Client: My target is the UPF0122 protein GX336_00485 from Halanaerobiales. The site covers its N-terminus, several helical stretches and a short loop.

Target sequence: MLDKVIEIGILFDFYGSLLTGKQQETIQLYYYQDLSLSEIAERLEISRQGVYDHLHRAEEALRDYEEKLGLINRYKLLKNELDELEKAIKEYQIENTVKSNLIKRVEKIKKHL

Starting antibody Fv: VH: QVQLQESGPGLVKPSETLSLTCTVSGFSISFDSWHWVRQAPGKGLEWLGVINPKGRTLYNTPFTSRLTISVDTSKNQFSLKLSSVTAADTAVYYCARSDSFDGDHWGQGTLVTVSS VL: EIVLTQSPDFQSVTPKEKVTITCRASQSVGDELHWYQQKPDQSPKLLIKHAKTLQSGIPSRFSGSGSGTDFTLTINSLEAEDAATYYCQQGLRLSGTFGQGTKLEIK

Backbone model:
Amino acid sequence: MLDKVIEIGILFDFYGSLLTGKQQETIQLYYYQDLSLSEIAERLEISRQGVYDHLHRAEEALRDYEEKLGLINRYKLLKNELDELEKAIKEYQIENTVKSNLIKRVEKIKKHL
Amino acid sequence: QVQLQESGPGLVKPSETLSLTCTVSGFSISFDSWHWVRQAPGKGLEWLGVINPKGRTLYNTPFTSRLTISVDTSKNQFSLKLSSVTAADTAVYYCARSDSFDGDHWGQGTLVTVSS
Amino acid sequence: EIVLTQSPDFQSVTPKEKVTITCRASQSVGDELHWYQQKPDQSPKLLIKHAKTLQSGIPSRFSGSGSGTDFTLTINSLEAEDAATYYCQQGLRLSGTFGQGTKLEIK
């Protein structure tokens, strides 16, 4: 559900501060407030095509940051490995207090992602 | 392995706040996006909102003033609060995980009736 | 706001026939159009993602096509278990997310 909106939202959460102020505002109006291109154009006093160009360039920049920095990809890889580790711990025949402590440590690591 | 289960009161009085919790097992909620969707009896699906791994929410436009989605990572739960309810808010409420490689994951749904 | 209009609203179908369900968006959604199946008293189930991508575990008799504003879900040889309501869902805007649904019944 809403894959593109979620993708842009995640990219913006990691990289939005690297965009220009105008690009940040345009992303927020379009994706977070669901304004139309025409409504944004009226509010920002630019053409509808200008809004589209700002959005397109902002989206391209966000994807380019991830291509170069890979912070979201690293986050996903680490999350996957930690989930698999937690699953393995739950499946081992070990004392329940030890198992619970190990799971707590895995969850603590996940918080730093 | 990922399982979602909705819980909360099945009956809510008009003008009060509808409050539901989705409990997630087999996966940490901190690392994915989570949705609420509802379906009025005999009607179609209506997307309500989503919360992402960073805690940012997006809401369906008509609900922005009444809807709050939040996360409790210590309980591996995310929640829905819908304020000022009317009979129009009577529906089956579903929680759902954002799509993944191992398929989509939905709760079973819980009926909430808004009635005096 | 995007409006998704499905056609037909309802169809009674003979097993083994080909079924076509359409979804029209009031504005272009690119390929951000997905198809869900919902059987009575069950949660929705994702069939097709990004207009054309068949999800794992979904029978190959299901296929999707289209882009922009006009989309089609096809069931090439209907099975009795395919009796359900089908929804298109757009992933670009926060409102008008689901179509109104198409209910399929078996004759």
């Amino acid at each position: 559900m809403l894959d593109k909106v979620i993708e842009i939202g995640i990219l913006f959460d990691f990289y939005g501060s690297l965009l220009t102020g105008k690009q940040q505002e345009t992303i927020q109006l379009y994706y977070y407030q669901d304004l139309s291109l025409s409504e944004i154009a009226e509010r920002l006093e630019i053409s509808r095509q200008g809004v589209y160009d700002h959005l397109h360039r902002a989206e391209e920049a966000l994807r380019d940051y991830e291509e170069k920095l890979g912070l979201i990809n690293r986050y996903k890889l680490l999350k996957n490995e930690l989930d698999e580790l937690e699953k393995a711990i739950k499946e081992y025949q070990i004392e329940n207090t030890v198992k619970s402590n190990l799971i707590k440590r895995v969850e603590k690591i996940k918080k730093h992602l | 392995q990922v399982q979602l289960q909705e819980s909360g009161p099945g009956l809510v009085k008009p003008s009060e706040t509808l409050s539901l919790t989705c409990t997630v097992s087999g996966f940490s909620i901190s690392f994915d996006s989570w949705h609420w969707v509802r379906q009025a009896p005999g009607k179609g699906l209506e997307w309500l909102g989503v919360i992402n791994p960073k805690g940012r929410t997006l809401y369906n436009t008509p609900f922005t003033s009444r809807l709050t989605i939040s996360v409790d990572t210590s309980k591996n739960q995310f929640s829905l609060k819908l304020s000022s309810v009317t009979a129009a808010d009577t529906a089956v409420y579903y929680c759902a995980r954002s799509d993944s490689f191992d398929g989509d994951h939905w709760g079973q749904g819980t009926l909430v009736t808004v009635s005096s | 706001e995007i409006v998704l209009t499905q056609s037909p609203d309802f169809q009674s179908v003979t097993p083994k026939e080909k079924v076509t369900i359409t979804c029209r968006a009031s504005q272009s959604v690119g390929d951000e159009l997905h198809w869900y199946q919902q059987k009575p008293d069950q949660s929705p189930k994702l069939l097709i993602k990004h207009a054309k991508t068949l999800q794992s575990g979904i029978p190959s008799r299901f296929s999707g096509s289209g882009s922009g504003t006009d989309f089609t879900l096809t069931i090439n040889s209907l099975e009795a278990e395919d009796a359900a309501t089908y929804y298109c869902q757009q992933g670009l805007r926060l409102s008008g997310t689901f179509g109104q649904g198409t209910k399929l019944e078996i004759k």

Consultant: Every structure and binding outcome here is a computed prediction, not a measurement. Numbering is sequential along each chain. Binder residues carry VH or VL, and all others are the target's.

Client: If the starting design acquires VH P53L + VL E32Y, which way would binding move?

Consultant: Upward, by prediction, so both carry forward. In CDR-H2, VH L53 meets Y75 and K76, whereas proline met I10. In CDR-L1, VL Y32 keeps the K4 contact and adds D3, which trades its salt bridge to VL K49 for a hydrogen bond to VL H34. Longer nonpolar reach and less negative charge near D3 may help, but neither edit can be credited alone.

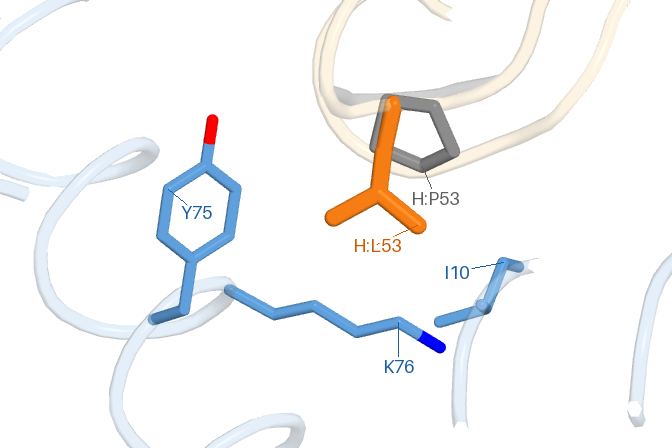
VH P53L near target I10, Y75 and K76, with the old binder overlaid on the new pose (old side chain gray, new orange, target residues blue). In every panel, a dashed line is a polar contact in that particular model; the discussion ignores those that don't recur across predictions.

Client: Might the VH L53N variant bind more poorly?

Consultant: Yes, poorer binding is expected. Leucine rests against Y75 and K76, while asparagine only grazes I10 and Y75. This patch seems to prefer a nonpolar partner, and leucine stays.

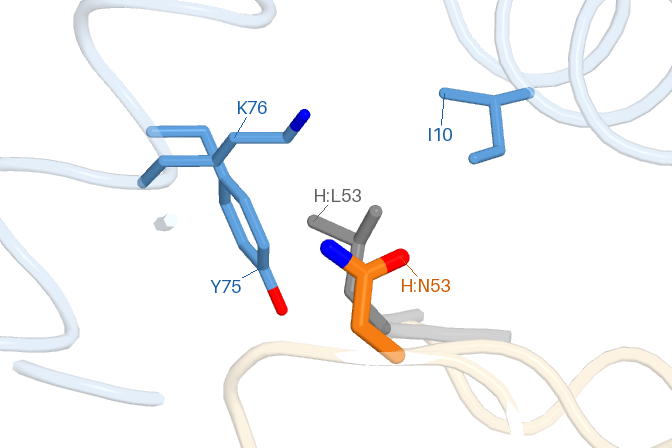
VH L53N with target I10, Y75 and K76.

Client: Could VH K54L weaken the interaction?

Consultant: Unlikely; it is predicted to stay similar. Leucine in this CDR-H2 position preserves contact with F14 and Y75 and adds D13, while VH N52 loses its hydrogen bond to D13. The charge looks dispensable, but lysine remains.

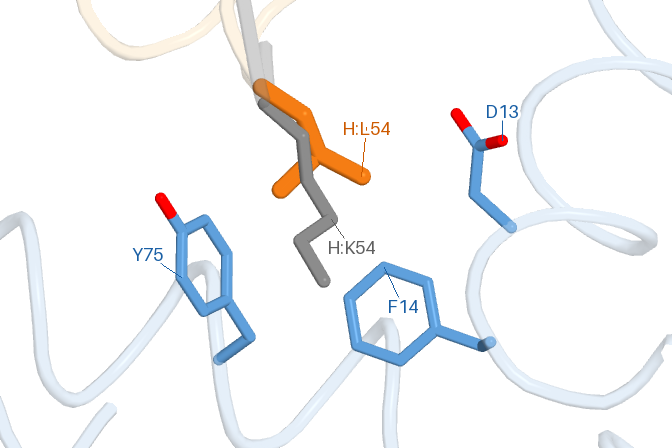
VH K54L with target D13, F14 and Y75.

Client: Does VH S33F retain less affinity than the best design so far?

Consultant: Yes, it is predicted to retain less, so serine stays. In CDR-H1, phenylalanine presses against I6 and I10, which serine hardly reaches. However, VH S30 loses K79 and its hydrogen bond to D83, and VH N52 loses I10. Despite gains elsewhere, the bulky ring may disturb its neighbors.

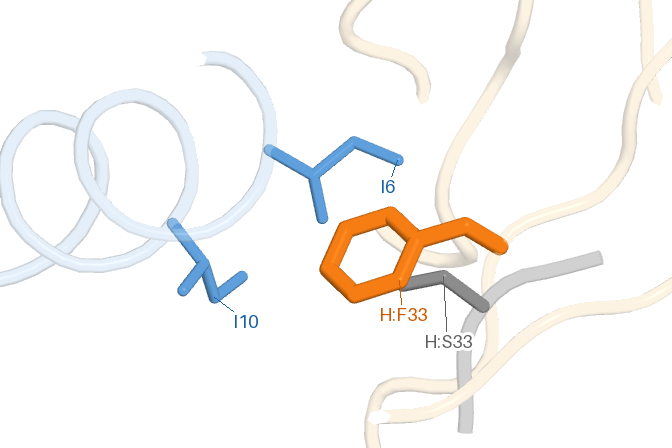
VH S33F with target I6 and I10.

Client: What's the verdict on VH N52L?

Consultant: Favorable: stronger predicted binding, making this the best design so far. The CDR-H2 asparagine touches I10 and hydrogen-bonds to D13. Leucine gives up that bond but covers I6, G9 and I10, and VH R56 gains a hydrogen bond to target Y32. Leucine plausibly suits this nonpolar helix face, where glycine leaves room.

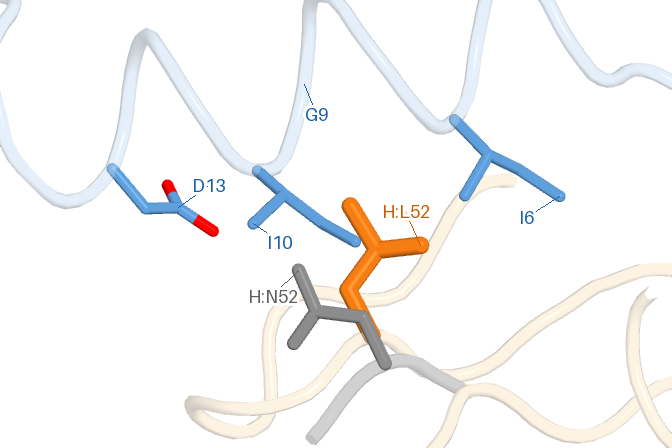
VH N52L with target I6, G9, I10 and D13.

Client: Suppose that design acquires VL Q89M + VL R93E. Where would binding go?

Consultant: Downward, by prediction, so neither CDR-L3 edit is kept. Methionine holds M1 and adds L2. Glutamate still contacts Y30, but loses arginine's salt bridge to D34 and its hydrogen bonds to the backbone of Y30, D34 and L35. It also puts negative charge beside D34. That is the likelier cause, though the edits aren't separated.

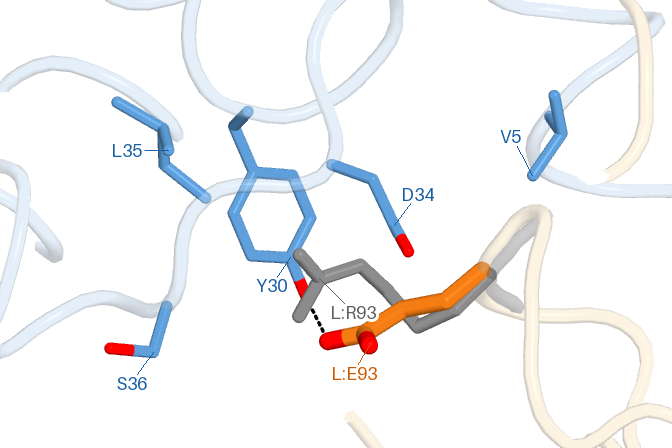
VL R93E with target V5, Y30, D34, L35 and S36.

Client: Would you expect VH R56N to bind more poorly?

Consultant: Yes, weaker binding is predicted, and arginine stays. This CDR-H2 arginine lies against D13 and target Y32, forming a salt bridge with the first and a hydrogen bond with the second. Asparagine hydrogen-bonds to D13 alone, suggesting that charge, reach or both matter.

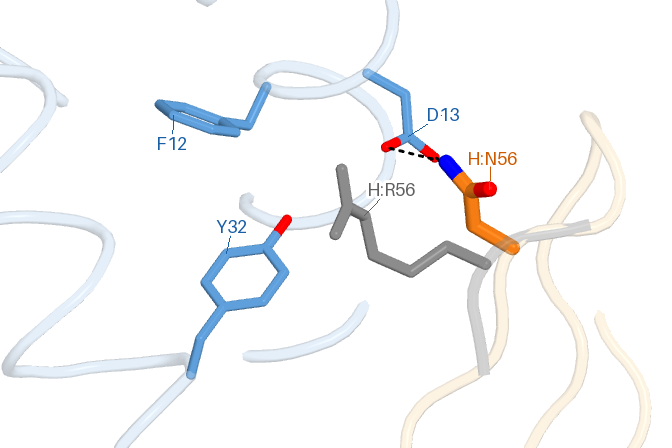
VH R56N with target F12, D13 and Y32.

Client: Could VL Y32F weaken binding?

Consultant: Probably not; modelled binding is similar. Both rings lie against D3 and K4, so the hydroxyl seems unimportant, although some CDR-L3 contacts drop away. Tyrosine is retained.

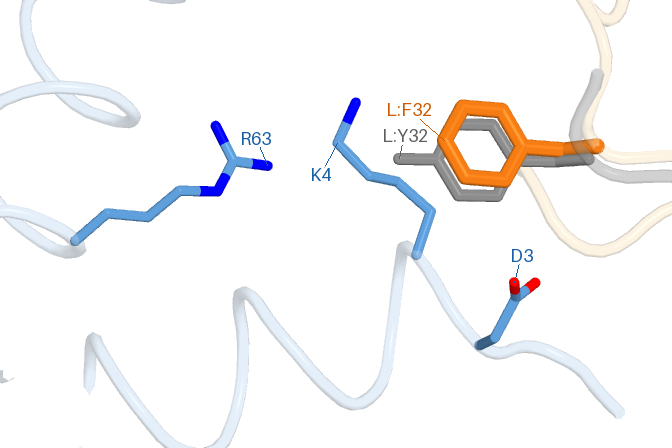
VL Y32F with target D3, K4 and R63.

Client: Does the VH A96L variant hold less affinity?

Consultant: No, predicted affinity is about the same, and alanine stays. At the base of CDR-H3, leucine settles against M1, which alanine only brushes, while other contacts come and go. M1 is already well surrounded, so more packing may add little.

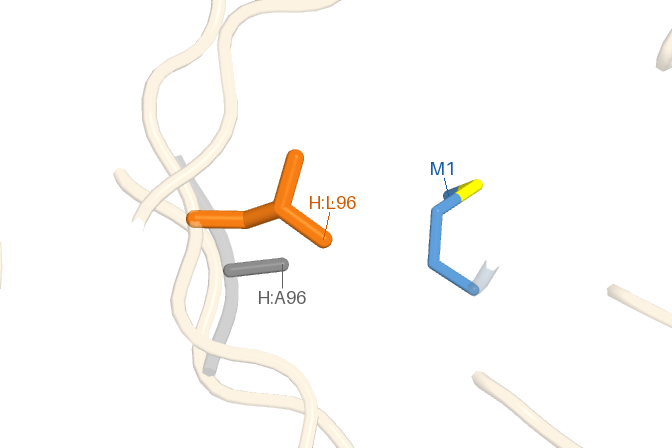
VH A96L with target M1.

Client: What's the binding verdict on VH F31L?

Consultant: Favorable: binding is predicted to strengthen, and the edit carries forward. In CDR-H1, leucine keeps phenylalanine's contacts with K76 and N80 and adds K79. VH L53 also regains Y75, though VL R93 loses a hydrogen bond to Y30. A smaller, branched side chain may fit better along the lysines' hydrocarbon stems.

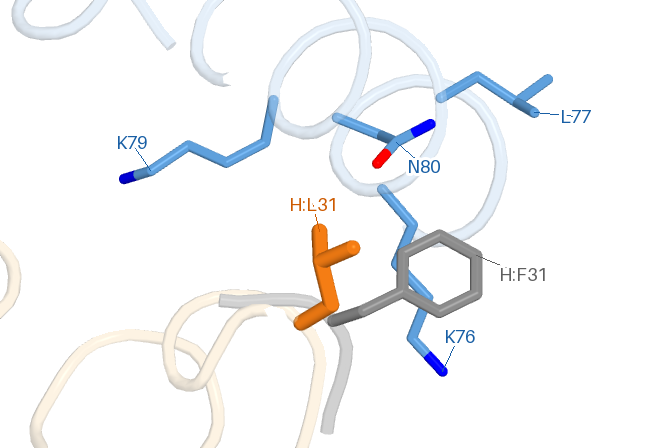
VH F31L with target K76, L77, K79 and N80.

Client: If the best design so far takes VL Y32N + VL H50R, which way does binding move?

Consultant: Probably nowhere; the prediction is flat, and neither is adopted. Asparagine keeps K4 but loses D3. In CDR-L2, arginine scarcely reaches D3, to which histidine makes a hydrogen bond. The contacts don't explain why these losses are tolerated.

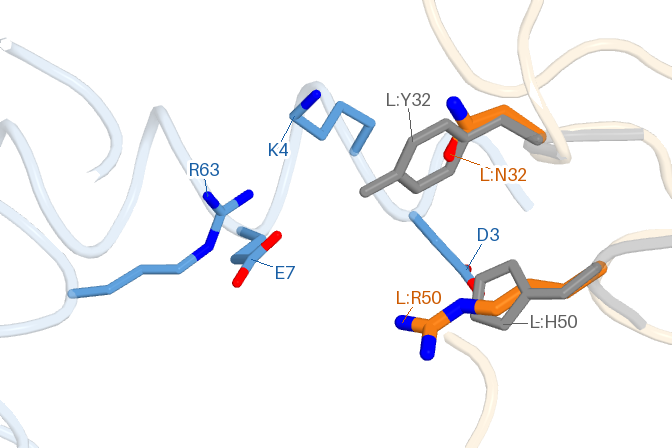
VL Y32N + VL H50R with target D3, K4, E7 and R63.

Client: Might VL R93W + VL G96K bind less well?

Consultant: Yes, poorer binding is expected, so both are dropped. Tryptophan contacts Y30 but forfeits arginine's backbone hydrogen bonds and D34 salt bridge. Lysine, replacing a CDR-L3 glycine that skims L2, gains a salt bridge to D3. Meanwhile M1 loses VH H35, VH V37 and VH W47. Losses at the loop or the N-terminus could be responsible, and neither edit is isolated.

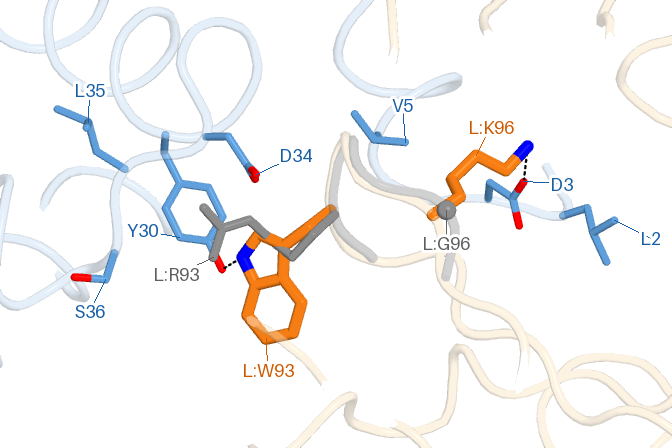
VL R93W + VL G96K with target L2, D3, Y30, D34 and L35.

Client: Could VL L94I weaken the interaction?

Consultant: Unlikely; it is expected to stay similar. This CDR-L3 residue keeps D34 and exchanges target Y32 for V5, apparently an even trade between nonpolar contacts. Leucine remains.

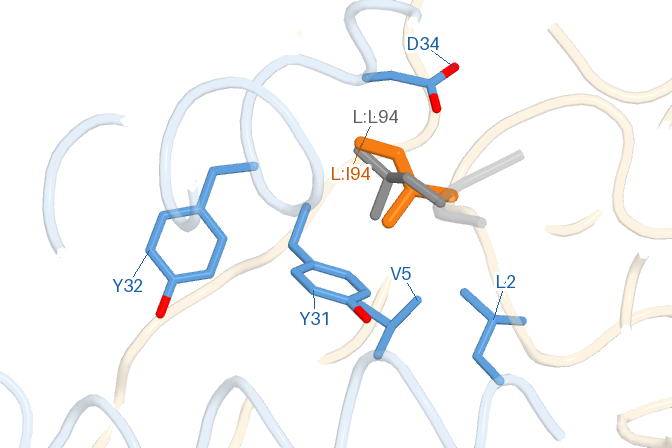
VL L94I with target L2, V5, Y31, Y32 and D34.

Client: Does VH L53I + VH K54R retain less affinity?

Consultant: No, computed affinity is about level, so neither is kept. Isoleucine holds I10, F14 and Y75 but loses K76. Arginine preserves lysine's contacts with F14 and Y75 and adds a hydrogen bond to the L113 backbone. These changes could cancel out, or both be minor.

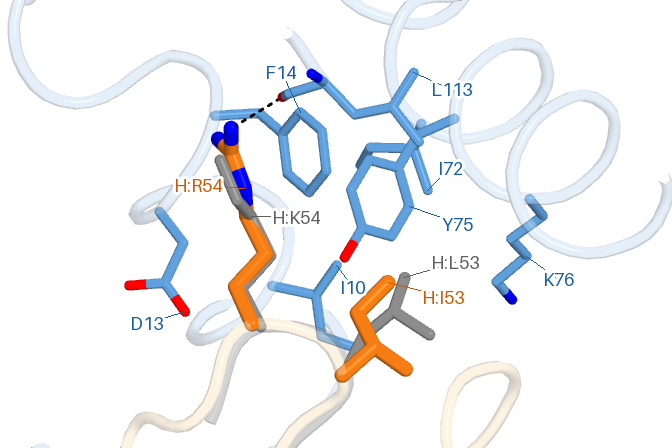
VH L53I + VH K54R with target I10, F14, Y75, K76 and L113.

Client: What's the verdict on VH L53I alone?

Consultant: Indifferent: no real change is predicted, and leucine stays. Again K76 is lost while I10, F14 and Y75 remain. This suggests that either branched nonpolar residue serves, and that arginine's extra bond in the paired variant adds little.

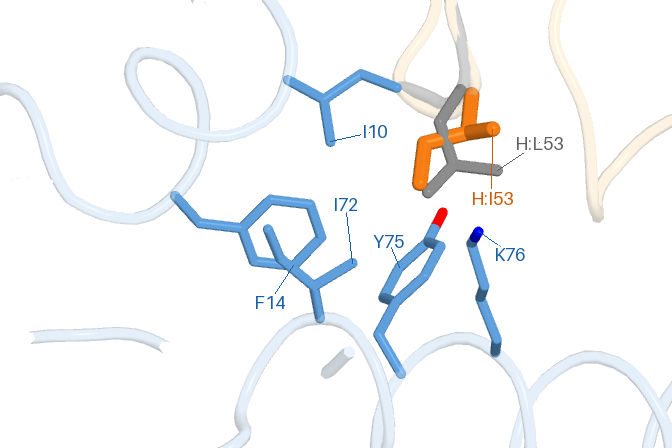
VH L53I with target I10, F14, I72, Y75 and K76.

Client: Which design is best overall?

Consultant: The one carrying VH F31L + VH N52L + VH P53L + VL E32Y. It is predicted to bind far better than the start, and its interface is modelled with confidence.

Final sequence: VH: QVQLQESGPGLVKPSETLSLTCTVSGFSISLDSWHWVRQAPGKGLEWLGVILLKGRTLYNTPFTSRLTISVDTSKNQFSLKLSSVTAADTAVYYCARSDSFDGDHWGQGTLVTVSS VL: EIVLTQSPDFQSVTPKEKVTITCRASQSVGDYLHWYQQKPDQSPKLLIKHAKTLQSGIPSRFSGSGSGTDFTLTINSLEAEDAATYYCQQGLRLSGTFGQGTKLEIK

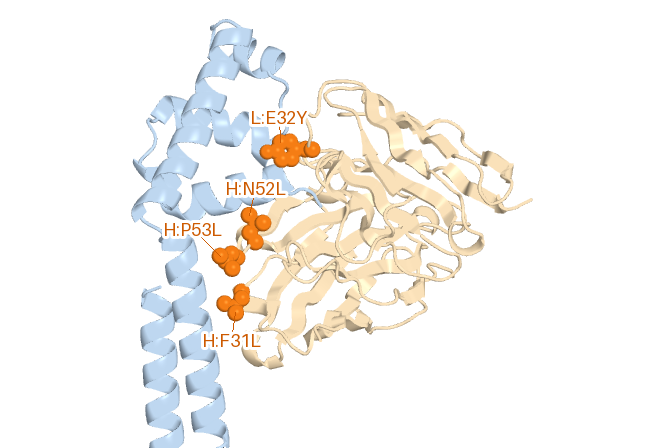
The whole final complex, with the target pale blue, the binder pale orange and side chains that differ from the start as orange spheres.

Client: What does this target want from a binder?

Consultant: The predictions favor medium-sized nonpolar side chains against its helices: VH L52 on I6, G9 and I10, leucine or isoleucine at VH 53 on I10, F14 and Y75, and VH L31 along K76, K79 and N80.

They also favor arginines at two acidic spots, VH R56 at D13 and VL R93 at D34 and the surrounding backbone, although the evidence for the latter comes from paired edits. At the N-terminus, M1 nestles among VH H35, VH V37, VH W47, VH W106 and VL Q89, while tyrosine or phenylalanine at VL 32 covers D3 and K4.

They argue against asparagine at VH 53 or VH 56, a bulky ring at VH 33, and combinations that put an acid beside D34 or loosen the packing around M1. Extra contacts alone don't ensure stronger predicted binding.